Scientist: Our target is a STAS domain-containing protein from Pseudomonadota, and the binder is an antibody Fv, with a heavy chain (HC) and a light chain (LC). Residues are numbered straight along each chain, not by an antibody scheme. Here are the sequences we start from.

Target: MAIKITEQSDTLTHISIADEMTIYTVLEQKNELLAQLKPGQQLQLDLSAVPEIDSAGMQLLIHLKKKAKQLDNEFSLTNHSQTVVEVIGLFNLTSFFGDPIVITADRSAS

Starting binder: VH: QVQLKESGPGLVAPSQSLSITCTVSGFSLTDYAVNWIRQPPGKGLEWLGMIWSDGDTSYNSALKSRLSITKDNSKSQVFLKMNSLQTDDTARYYCARTGGRKKPIGGFEYWGQGTLVTVSA VL: DIQMTQTTSSLSASLGDRVTISCRASHDIDGNLNWYQQKPDGTLKLLIYYEDILNSGVPSRFSGSGSGTDYSLTISNLEQEDVATYFCQQNYNNRATFGGGTKLEIK

This is the structural model for those sequences.
Amino acid sequence: MAIKITEQSDTLTHISIADEMTIYTVLEQKNELLAQLKPGQQLQLDLSAVPEIDSAGMQLLIHLKKKAKQLDNEFSLTNHSQTVVEVIGLFNLTSFFGDPIVITADRSAS
Amino acid sequence: QVQLKESGPGLVAPSQSLSITCTVSGFSLTDYAVNWIRQPPGKGLEWLGMIWSDGDTSYNSALKSRLSITKDNSKSQVFLKMNSLQTDDTARYYCARTGGRKKPIGGFEYWGQGTLVTVSA
Amino acid sequence: DIQMTQTTSSLSASLGDRVTISCRASHDIDGNLNWYQQKPDGTLKLLIYYEDILNSGVPSRFSGSGSGTDYSLTISNLEQEDVATYFCQQNYNNRATFGGGTKLEIK
């Protein structure tokens, strides 16, 4: 499965995503990821193995961050692929996710 | 295993006071809020109020003058008191818990079986 | 106070159907909307919370959607065990209110 729980405790769930996050995948991914948003806990998504993300994938990440706030869940994105970093910057969402993400507006293509 | 169970008087005369006890197990009342909900026969659900993990309370604004919710953390009991009962207070009374620790976030995930209270002369 | 309206009080459908139950809030509740199932024996069960999050153990044929003041519960591939009354409930302001309920029957 492209979504793997790599660590889980009473306070933390860590998930690795090894699939694209696009209009073709987000419906199933949404249900699986929402099930992991536990009230008052922490959820970390490792995106290093995500080869492609489109606007639907970004909308899913935004949705998860907003739901996490409602659930008092500490949600963070970890280990971004180059593609994910670029799309986050393109949508001007670096501060919204609060992760140490390089702002693409200050970079040539890399 | 999380459980809630209501215990009440069954039959109460009009103008009297209602007292219902919710006994809980599988969690601590210092960690979770508990809510009270009632359902008149054949009708919908009406939220009455809640007691927060820290002991603060919130009440249905229409019923606030007649309601008191208290608890005893050491006995794992939550108490509902309602004054000046009328026949339209006849209902099944439930206690319920949300999923969020400390804060009353989420939906009512755990319900008691409810206790029927009939207000009749 | 925030009032919740379920304009359809009863609904009849066939096994295998897809049904949608609507719920409207008097004020924007920003996705703070839960759905409950009450079986004919009176048993209450949380189905969905915060608009679209499926509660643990609830079949995936249940789904929620909506925003602002307008919300829906969808049941796909209707089964006999889905005979129940469905309530929406808001918790935007820590003063919960319920819709009037929608009774679902299977013909």

How does this starting design sit on the target?

Colleague: Everything we discuss, poses and outcomes alike, is computed from predicted structures judged at the binding interface; nothing here is measured. In the model, the light chain's second CDR does much of the work. LC Y50 bonds through its backbone to the target's K67 and through its side chain to the backbone of Q70, and it also rests on Q70 and L71. LC E51 and LC D52 form salt bridges with the target's lysines, E51 with K67 and D52 with both K30 and K67, while D52 also hydrogen-bonds to H63. LC I53 lies against L34 and K67. Nearby, LC Y49 covers L71, and LC D30 in CDR1 makes a backbone hydrogen bond to Q70. From CDR3 of the heavy chain, HC K103 pairs with the target's D72, and HC I105 sits on P39, L71 and D72.

Scientist: Take LC Y50→K + LC I53→V, two changes in that light-chain CDR2. Y50 has its bonds to K67 and Q70, and I53 its contact with L34 and K67. Is this mutant predicted to weaken or strengthen the association with the target?

Colleague: Weaken it, by a large margin, so the starting design remains the baseline. The model can't place either new side chain with confidence, so there are no new contacts to read. One plausible factor is charge: K50 brings a positive group towards the target's K67. The pair doesn't show how much V53 matters.

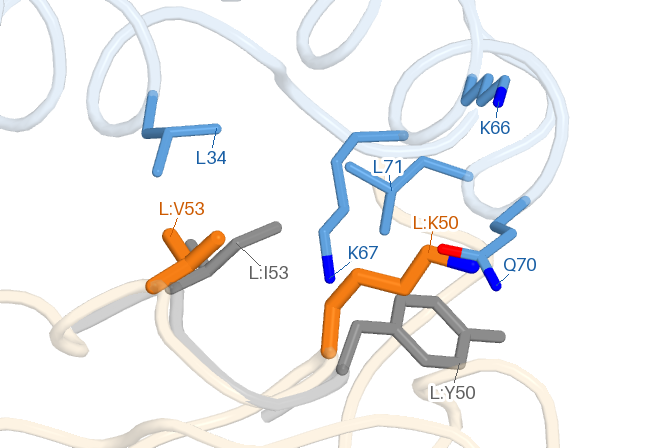
Close-up of LC Y50→K and LC I53→V laid onto the earlier design's pose, with old side chains gray, new ones orange, and target residues L34, K66, K67, Q70 and L71 blue. Here and below, any dashes link polar atoms that lie close in one sampled model; the text counts only contacts that most of the models share.

Scientist: Now LC Y50→Q alone, replacing the same tyrosine and its contacts with K67, Q70 and L71. Would one anticipate this mutant to bind less well than the baseline?

Colleague: No; better binding is predicted, and Q50 is carried forward as part of the new baseline. Q50 keeps the backbone bond to K67, still touches Q70 and L71, and hydrogen-bonds to Q70. Its polar side chain probably suits the polar Q70. The gain comes even though HC K103 loses its salt bridge with D72 and LC I53 its contact with K67.

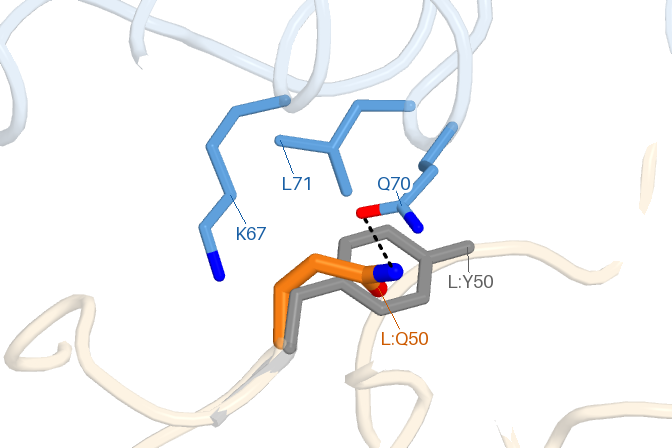
Close-up of LC Y50→Q, the old binder laid onto the new pose, with target residues K67, Q70 and L71.

Scientist: Next door, LC E51→Q + LC N93→Y. E51 holds the salt bridge with the target's K67; N93, in CDR3, only grazes D106. Is the double substitution likely to be harmful to binding?

Colleague: Yes, it is predicted to be very harmful, and the baseline stays put. Q51 still hydrogen-bonds to K67 but has no charge to offer the lysine, which may be part of the cost. Y93 finds no lasting contact on the target. The two effects can't be separated here.

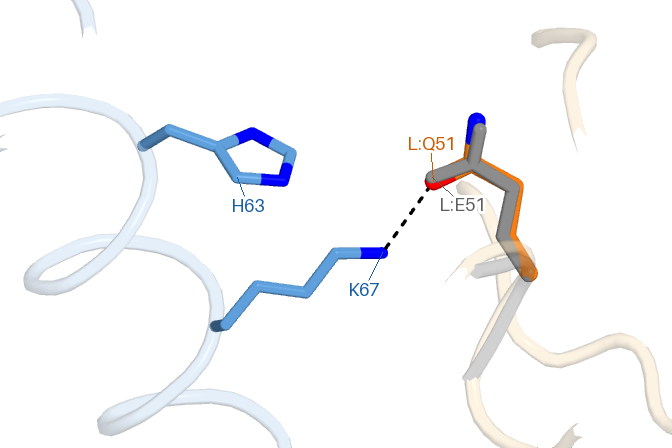
Close-up of LC E51→Q, with target residues H63 and K67.

Scientist: What about LC Y49→E + LC Y92→L? Y49 is a framework residue lying against the target's L71, and Y92 in CDR3 has no steady contact. Is this mutant expected to disrupt the association?

Colleague: Yes, severely, so neither change is kept. Neither new side chain is confidently placed. An acid at 49 would face nonpolar L71, a likely mismatch, though Y92→L could also contribute.

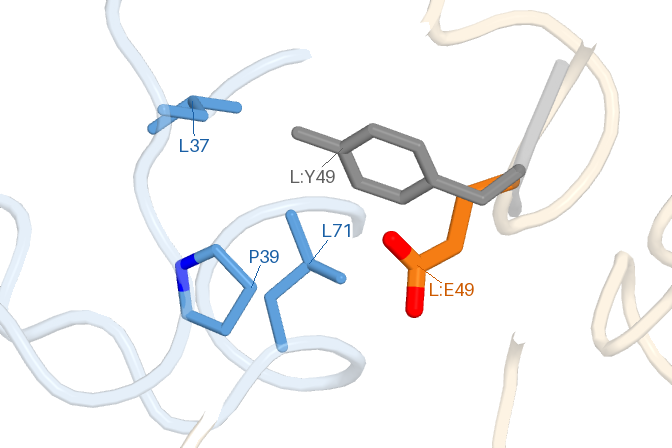
Close-up of LC Y49→E, with target residues L37, P39 and L71.

Scientist: Then the two acids of CDR2 together: LC E51→T + LC D52→E. E51 has its salt bridge with K67; D52 has salt bridges with K30 and K67 and a hydrogen bond to H63. Is the complex predicted to be stronger or weaker?

Colleague: Neither; it comes out about level, and the baseline is unchanged. T51 has only a faint contact with K67. E52 keeps all of D52's contacts and adds some against L34 and K67. A loss at 51 may be offset by a gain at 52, but that is a guess until the two are separated.

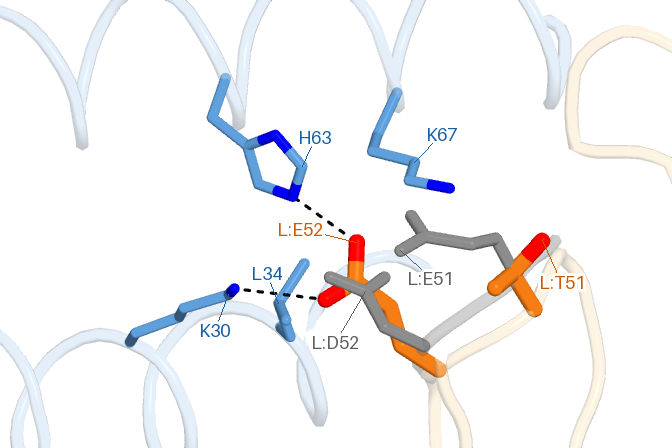
Close-up of LC E51→T and LC D52→E, with target residues K30, L34, H63 and K67.

Scientist: Turning to LC I53→D by itself: in the current baseline, I53 rests on the target's L34. In your view, is this a predicted gain or a loss for binding?

Colleague: Seemingly a loss, and a large one, so isoleucine stays. The model has no reliable placement for D53. A charged side chain is a poor match for nonpolar L34, which is the likeliest reason.

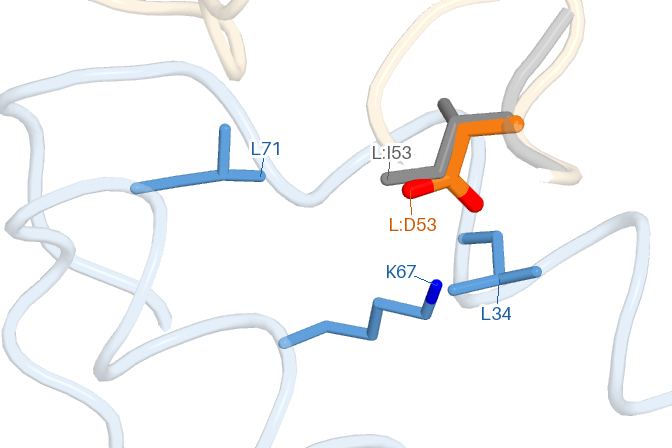
Close-up of LC I53→D laid onto the earlier design's pose, with target residues L34, K67 and L71.

Scientist: And LC I53→T, which is uncharged and also replaces the contact with L34? Does the model have it weakening or strengthening the association?

Colleague: Weakening it, again by a lot, and the baseline doesn't move. T53 isn't confidently placed either. Threonine is smaller and more polar than isoleucine, so it probably offers L34 less nonpolar surface.

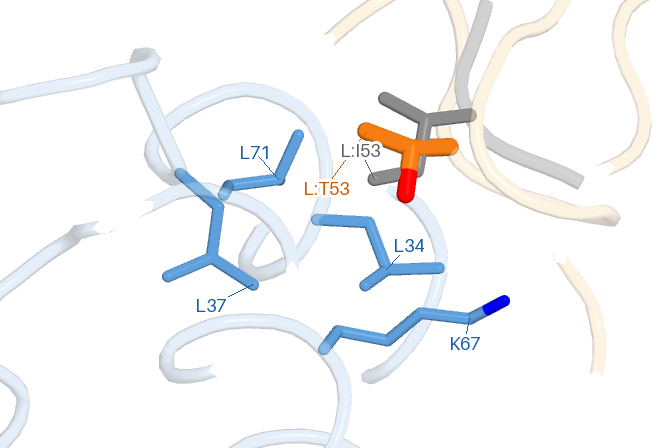
Close-up of LC I53→T, with target residues L34, L37, K67 and L71.

Scientist: Let's try HC G100→S + LC N93→D, one substitution in each CDR3. G100 lightly meets the target's P39, and N93 lightly meets D106. Would you expect weaker binding than the baseline?

Colleague: Yes, weaker binding is predicted, and neither change is adopted. S100 makes slight contact with P39 and L71, D93 still only grazes D106, and LC I53 regains its contact with K67. Placing D93 near the target's D106 brings two negative charges together, which may hurt, but S100 is not cleared.

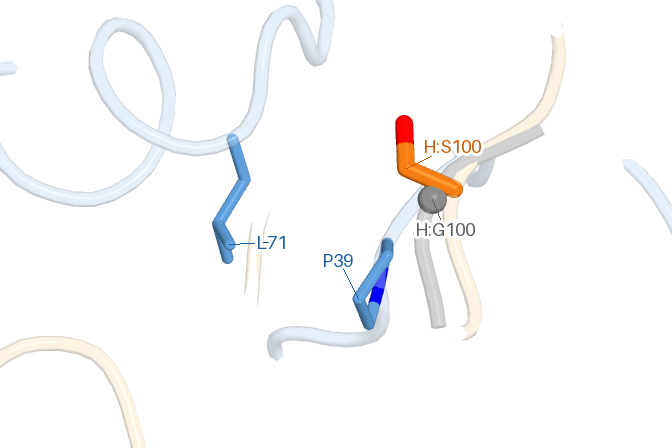
Close-up of HC G100→S, with target residues P39 and L71.

Scientist: Here is HC D54→G + LC D52→E. D54, in the heavy chain's CDR2, forms a salt bridge with the target's R107, and D52 has its bonds to K30, K67 and H63. Is the pair likely to be harmful?

Colleague: No, it is predicted to be beneficial, and both substitutions join the baseline. G54 has no steady contact, so the R107 salt bridge is gone. E52 keeps the salt bridges and the H63 bond, and also lies along L34 and K67. HC K103 recovers its salt bridge with D72 and rests against it. The longer acid at 52 may help by reaching more of the surface, but the pair doesn't prove it.

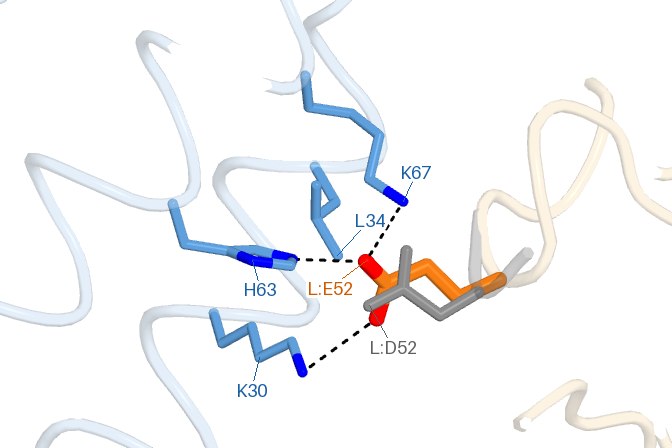
Close-up of LC D52→E, with target residues K30, L34, H63 and K67.

Scientist: Suppose we reverse two earlier steps with LC Q50→Y + LC E52→D. Q50 bonds to K67 and Q70 and touches L71; E52 has its lysine pairs, the H63 bond and the contact with L34. Is the association predicted to be disrupted?

Colleague: Yes, strongly, so Q50 and E52 both stay. Y50 and D52 return to the contacts they had at the start. The light chain also loses D30's side-chain bond to Q70 and Y49's contact with P39, and HC K103 no longer rests on D72. The shorter acid gives up its contact with L34, a possible part of the loss, but the two reversals can't be told apart.

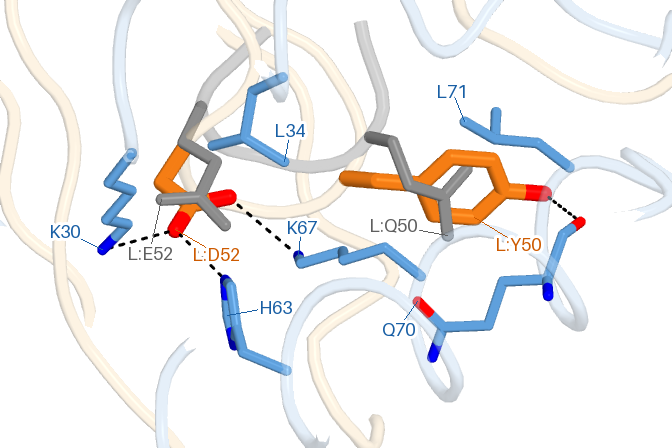
Close-up of LC Q50→Y and LC E52→D, with target residues K30, L34, H63, K67, Q70 and L71.

Scientist: What of LC E52→M + LC I53→Q, where E52 serves the two lysines and H63, and I53 covers L34? Is the complex expected to be stronger or weaker?

Colleague: Much weaker, and the baseline holds. Neither residue gets a confident placement. The pair swaps polarity at both sites: M52 has no charge for K30 and K67, and Q53 sets a polar group against L34. Either could be to blame.

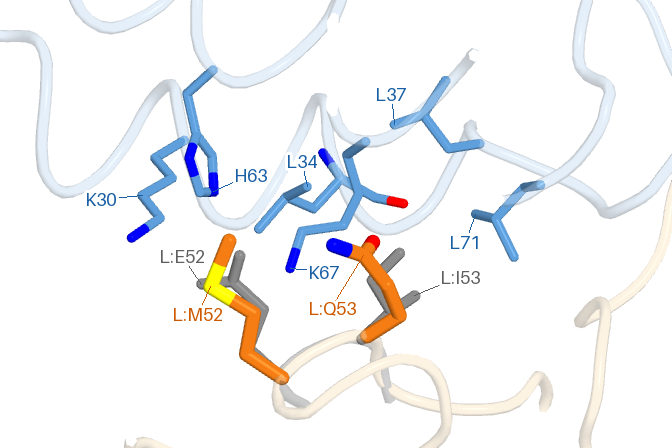
Close-up of LC E52→M and LC I53→Q laid onto the earlier design's pose, with target residues K30, L34, L37, H63, K67 and L71.

Scientist: Consider LC N32→G + LC E52→P. N32, in CDR1, just reaches the target's Q70, and E52 has the same lysine and histidine contacts as before. Is it a predicted gain or a loss?

Colleague: A loss, and a large one; neither is carried forward. P52 touches only L34, and G32 has no steady contact. Beside them, LC E51 trades its salt bridge with K67 for a backbone hydrogen bond. Losing the negative charge at 52 is the likeliest cause, though N32→G is there too.

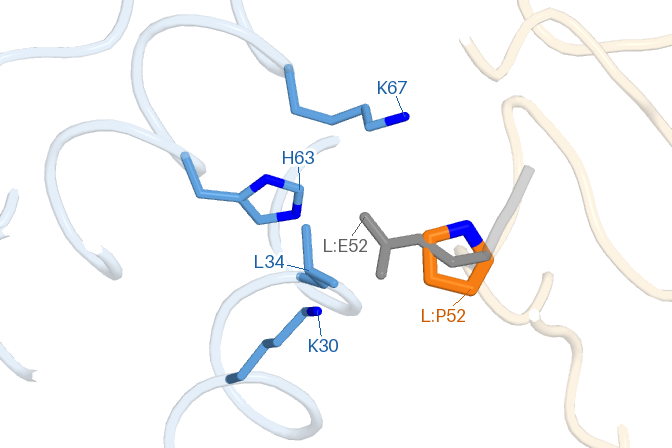
Close-up of LC E52→P, with target residues K30, L34, H63 and K67.

Scientist: Next, LC I53→M + LC S56→D, both in CDR2. I53 lies on L34, while S56 is only just in reach of the target's K38. Would this weaken or strengthen the predicted association?

Colleague: Weaken it, by a large margin, with no change to the baseline. On paper the contacts look richer: M53 touches L34, K67 and L71, and D56 forms a salt bridge with K38. LC Y49 does lose its hydrogen bond to the backbone of L37, but these contacts don't explain so large a drop.

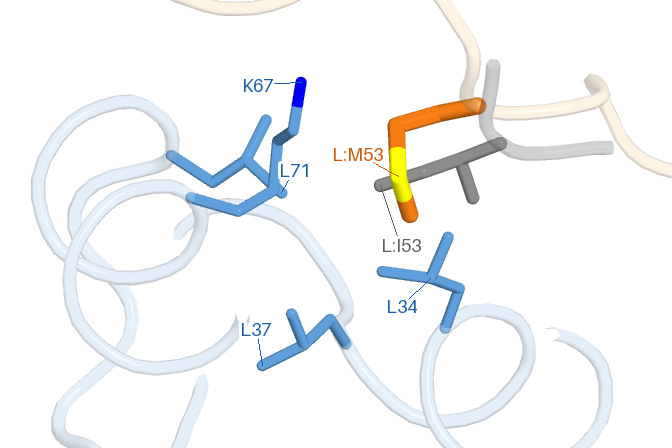
Close-up of LC I53→M, with target residues L34, L37, K67 and L71.

Scientist: Then LC I53→M without the change at 56, so only the contact with L34 is at stake. Should one anticipate weaker binding than the baseline?

Colleague: Yes, weaker binding is predicted, though the drop is smaller than for the pair, and isoleucine stays. M53 reaches L34, L37, K67 and L71, while LC D30 loses its side-chain bond to Q70 and LC Y49 its bond to L37. More contact isn't better here, and the contacts don't say why. Comparing the two mutants suggests that D56 adds harm, at least beside M53, despite its salt bridge.

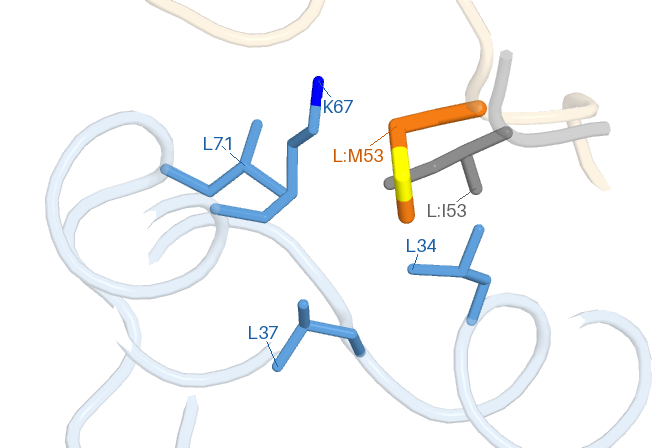
Close-up of LC I53→M as a single substitution, with target residues L34, L37, K67 and L71.

Scientist: Back to the heavy chain, with HC G100→Y + LC S56→F. G100 has its light touch on P39, S56 its light touch on K38. Is this likely to be harmful?

Colleague: Yes, harmful by prediction, so both originals remain. Y100 covers P39, G40 and D72 and hydrogen-bonds to D72, while F56 has no steady contact and LC Y49 loses its bond to L37. The added contacts at 100 don't translate into a better prediction, and the model doesn't show why.

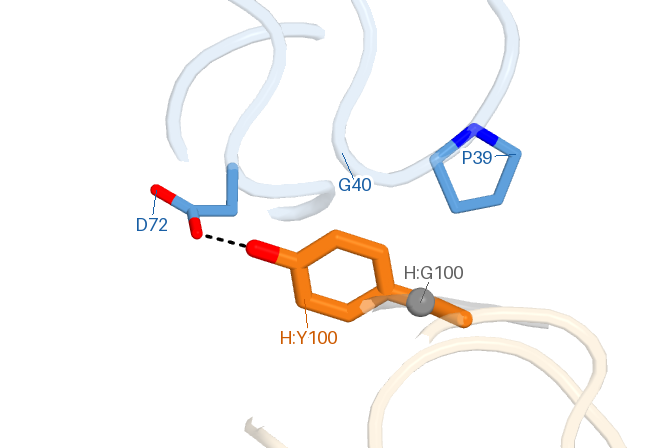
Close-up of HC G100→Y, with target residues P39, G40 and D72.

Scientist: Now LC Y49→L alone. In the baseline, Y49 hydrogen-bonds to the backbone of the target's L37 and lies on P39 and L71. Is that association predicted to be disrupted?

Colleague: Yes, it is, and the tyrosine stays. L49 still covers P39 and L71 but can't make the bond to L37. Around it, HC K103 loses both its contacts with D72 and HC I105 its hold on P39, while HC K102 now rests on D72 and LC D30 pairs with K66. The loss of the aromatic ring is one likely reason.

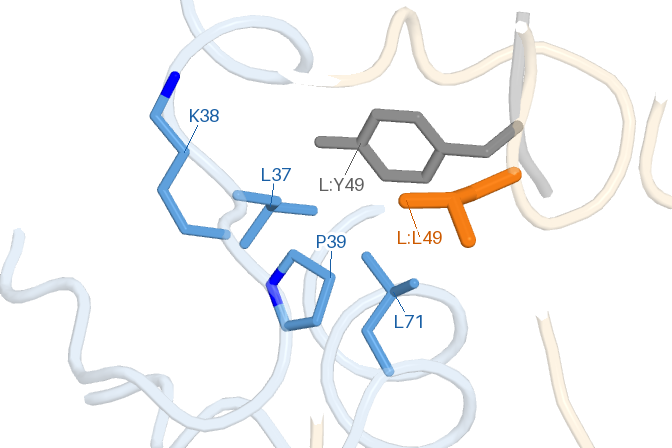
Close-up of LC Y49→L, with target residues L37, K38, P39 and L71.

Scientist: And HC I105→K + LC Q50→Y? I105 sits on P39, L71 and D72, and Q50 bonds to K67 and Q70. Is the complex predicted to come out stronger or weaker?

Colleague: Much weaker, and the baseline stands. K105 touches only D72, and Y50 rests on Q70 and L71 without either of Q50's hydrogen bonds. HC K103 also stops resting on D72. A charged lysine is a poor replacement for isoleucine beside P39 and L71, though Y50 may share the blame.

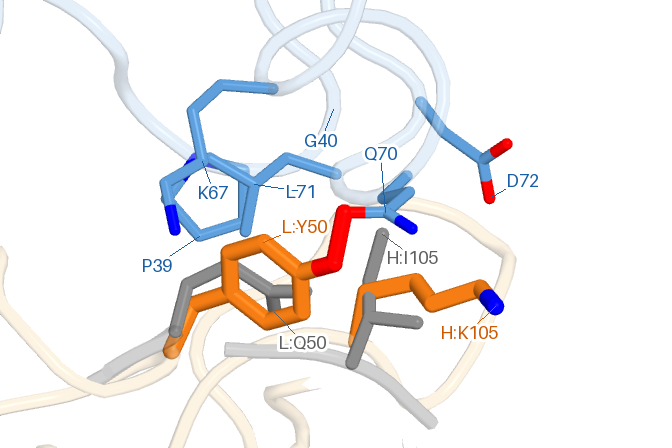
Close-up of HC I105→K and LC Q50→Y, with target residues P39, G40, K67, Q70, L71 and D72.

Scientist: What about LC Y49→F + LC N91→L? Y49 has the L37 bond and its contacts with P39 and L71; N91, in CDR3, has no steady contact. Is it a gain or a loss, by prediction?

Colleague: Seemingly a gain, and both substitutions enter the baseline. F49 still covers P39 and L71, without the bond to L37, and L91 makes no steady contact. Keeping an aromatic ring on that nonpolar patch probably matters more than the lost bond, but a contribution from L91 can't be excluded.

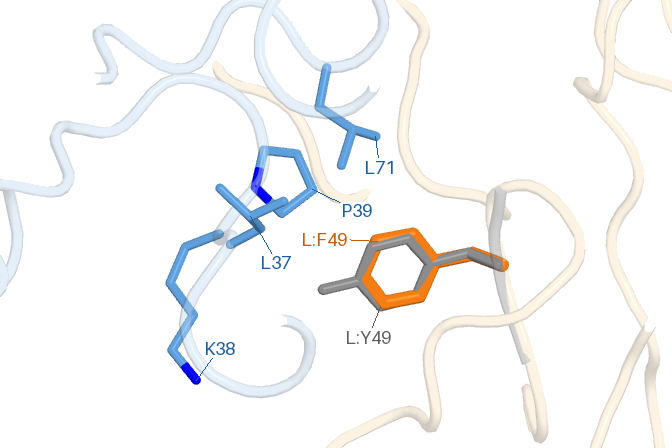
Close-up of LC Y49→F, with target residues L37, K38, P39 and L71.

Scientist: So which design is the best overall, and what does it carry?

Colleague: This last one. It combines LC Y49→F, Y50→Q, D52→E and N91→L with HC D54→G. It is predicted to be a large improvement on the start, though the modelled interface is only moderately confident.

Final binder: VH: QVQLKESGPGLVAPSQSLSITCTVSGFSLTDYAVNWIRQPPGKGLEWLGMIWSGGDTSYNSALKSRLSITKDNSKSQVFLKMNSLQTDDTARYYCARTGGRKKPIGGFEYWGQGTLVTVSA VL: DIQMTQTTSSLSASLGDRVTISCRASHDIDGNLNWYQQKPDGTLKLLIFQEEILNSGVPSRFSGSGSGTDYSLTISNLEQEDVATYFCQQLYNNRATFGGGTKLEIK

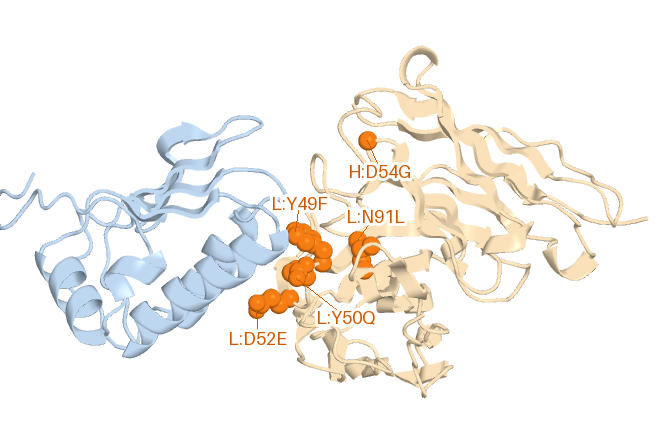
The whole final complex, with the target pale blue, the binder pale orange, and the side chains that differ from the start shown as orange spheres.

Scientist: What, then, does this target want from a binder?

Colleague: The predictions favor matching two kinds of surface. The first is the charged and polar stretch around the target's K30, H63, K67 and Q70. Acids suit the lysines: glutamate at LC 52 looks best, and every pair that removes the acid there does badly. Keeping E51 is the safer choice, although T51 beside E52 comes out level. At LC 50, glutamine beats tyrosine in a direct comparison, and lysine there looks risky.

The second is the nonpolar surface of L34, L37, P39 and L71. LC 53 wants isoleucine: D, T and M each lose on their own, while V and Q lose in pairs. LC 49 wants an aromatic residue, since leucine alone is worse and glutamate does badly in a pair, while phenylalanine sits in the best design. HC I105 should probably stay nonpolar, and HC K103 is worth keeping for D72, though it is never varied.

As for what to avoid, the predictions disfavor polar or charged groups against the leucines, and positive charge near the lysines. They also warn against counting contacts: M53 gains some and still loses, as do the pairs containing Y100 or D56. Glycine at HC 100 is best left alone, though both changes there come with a partner.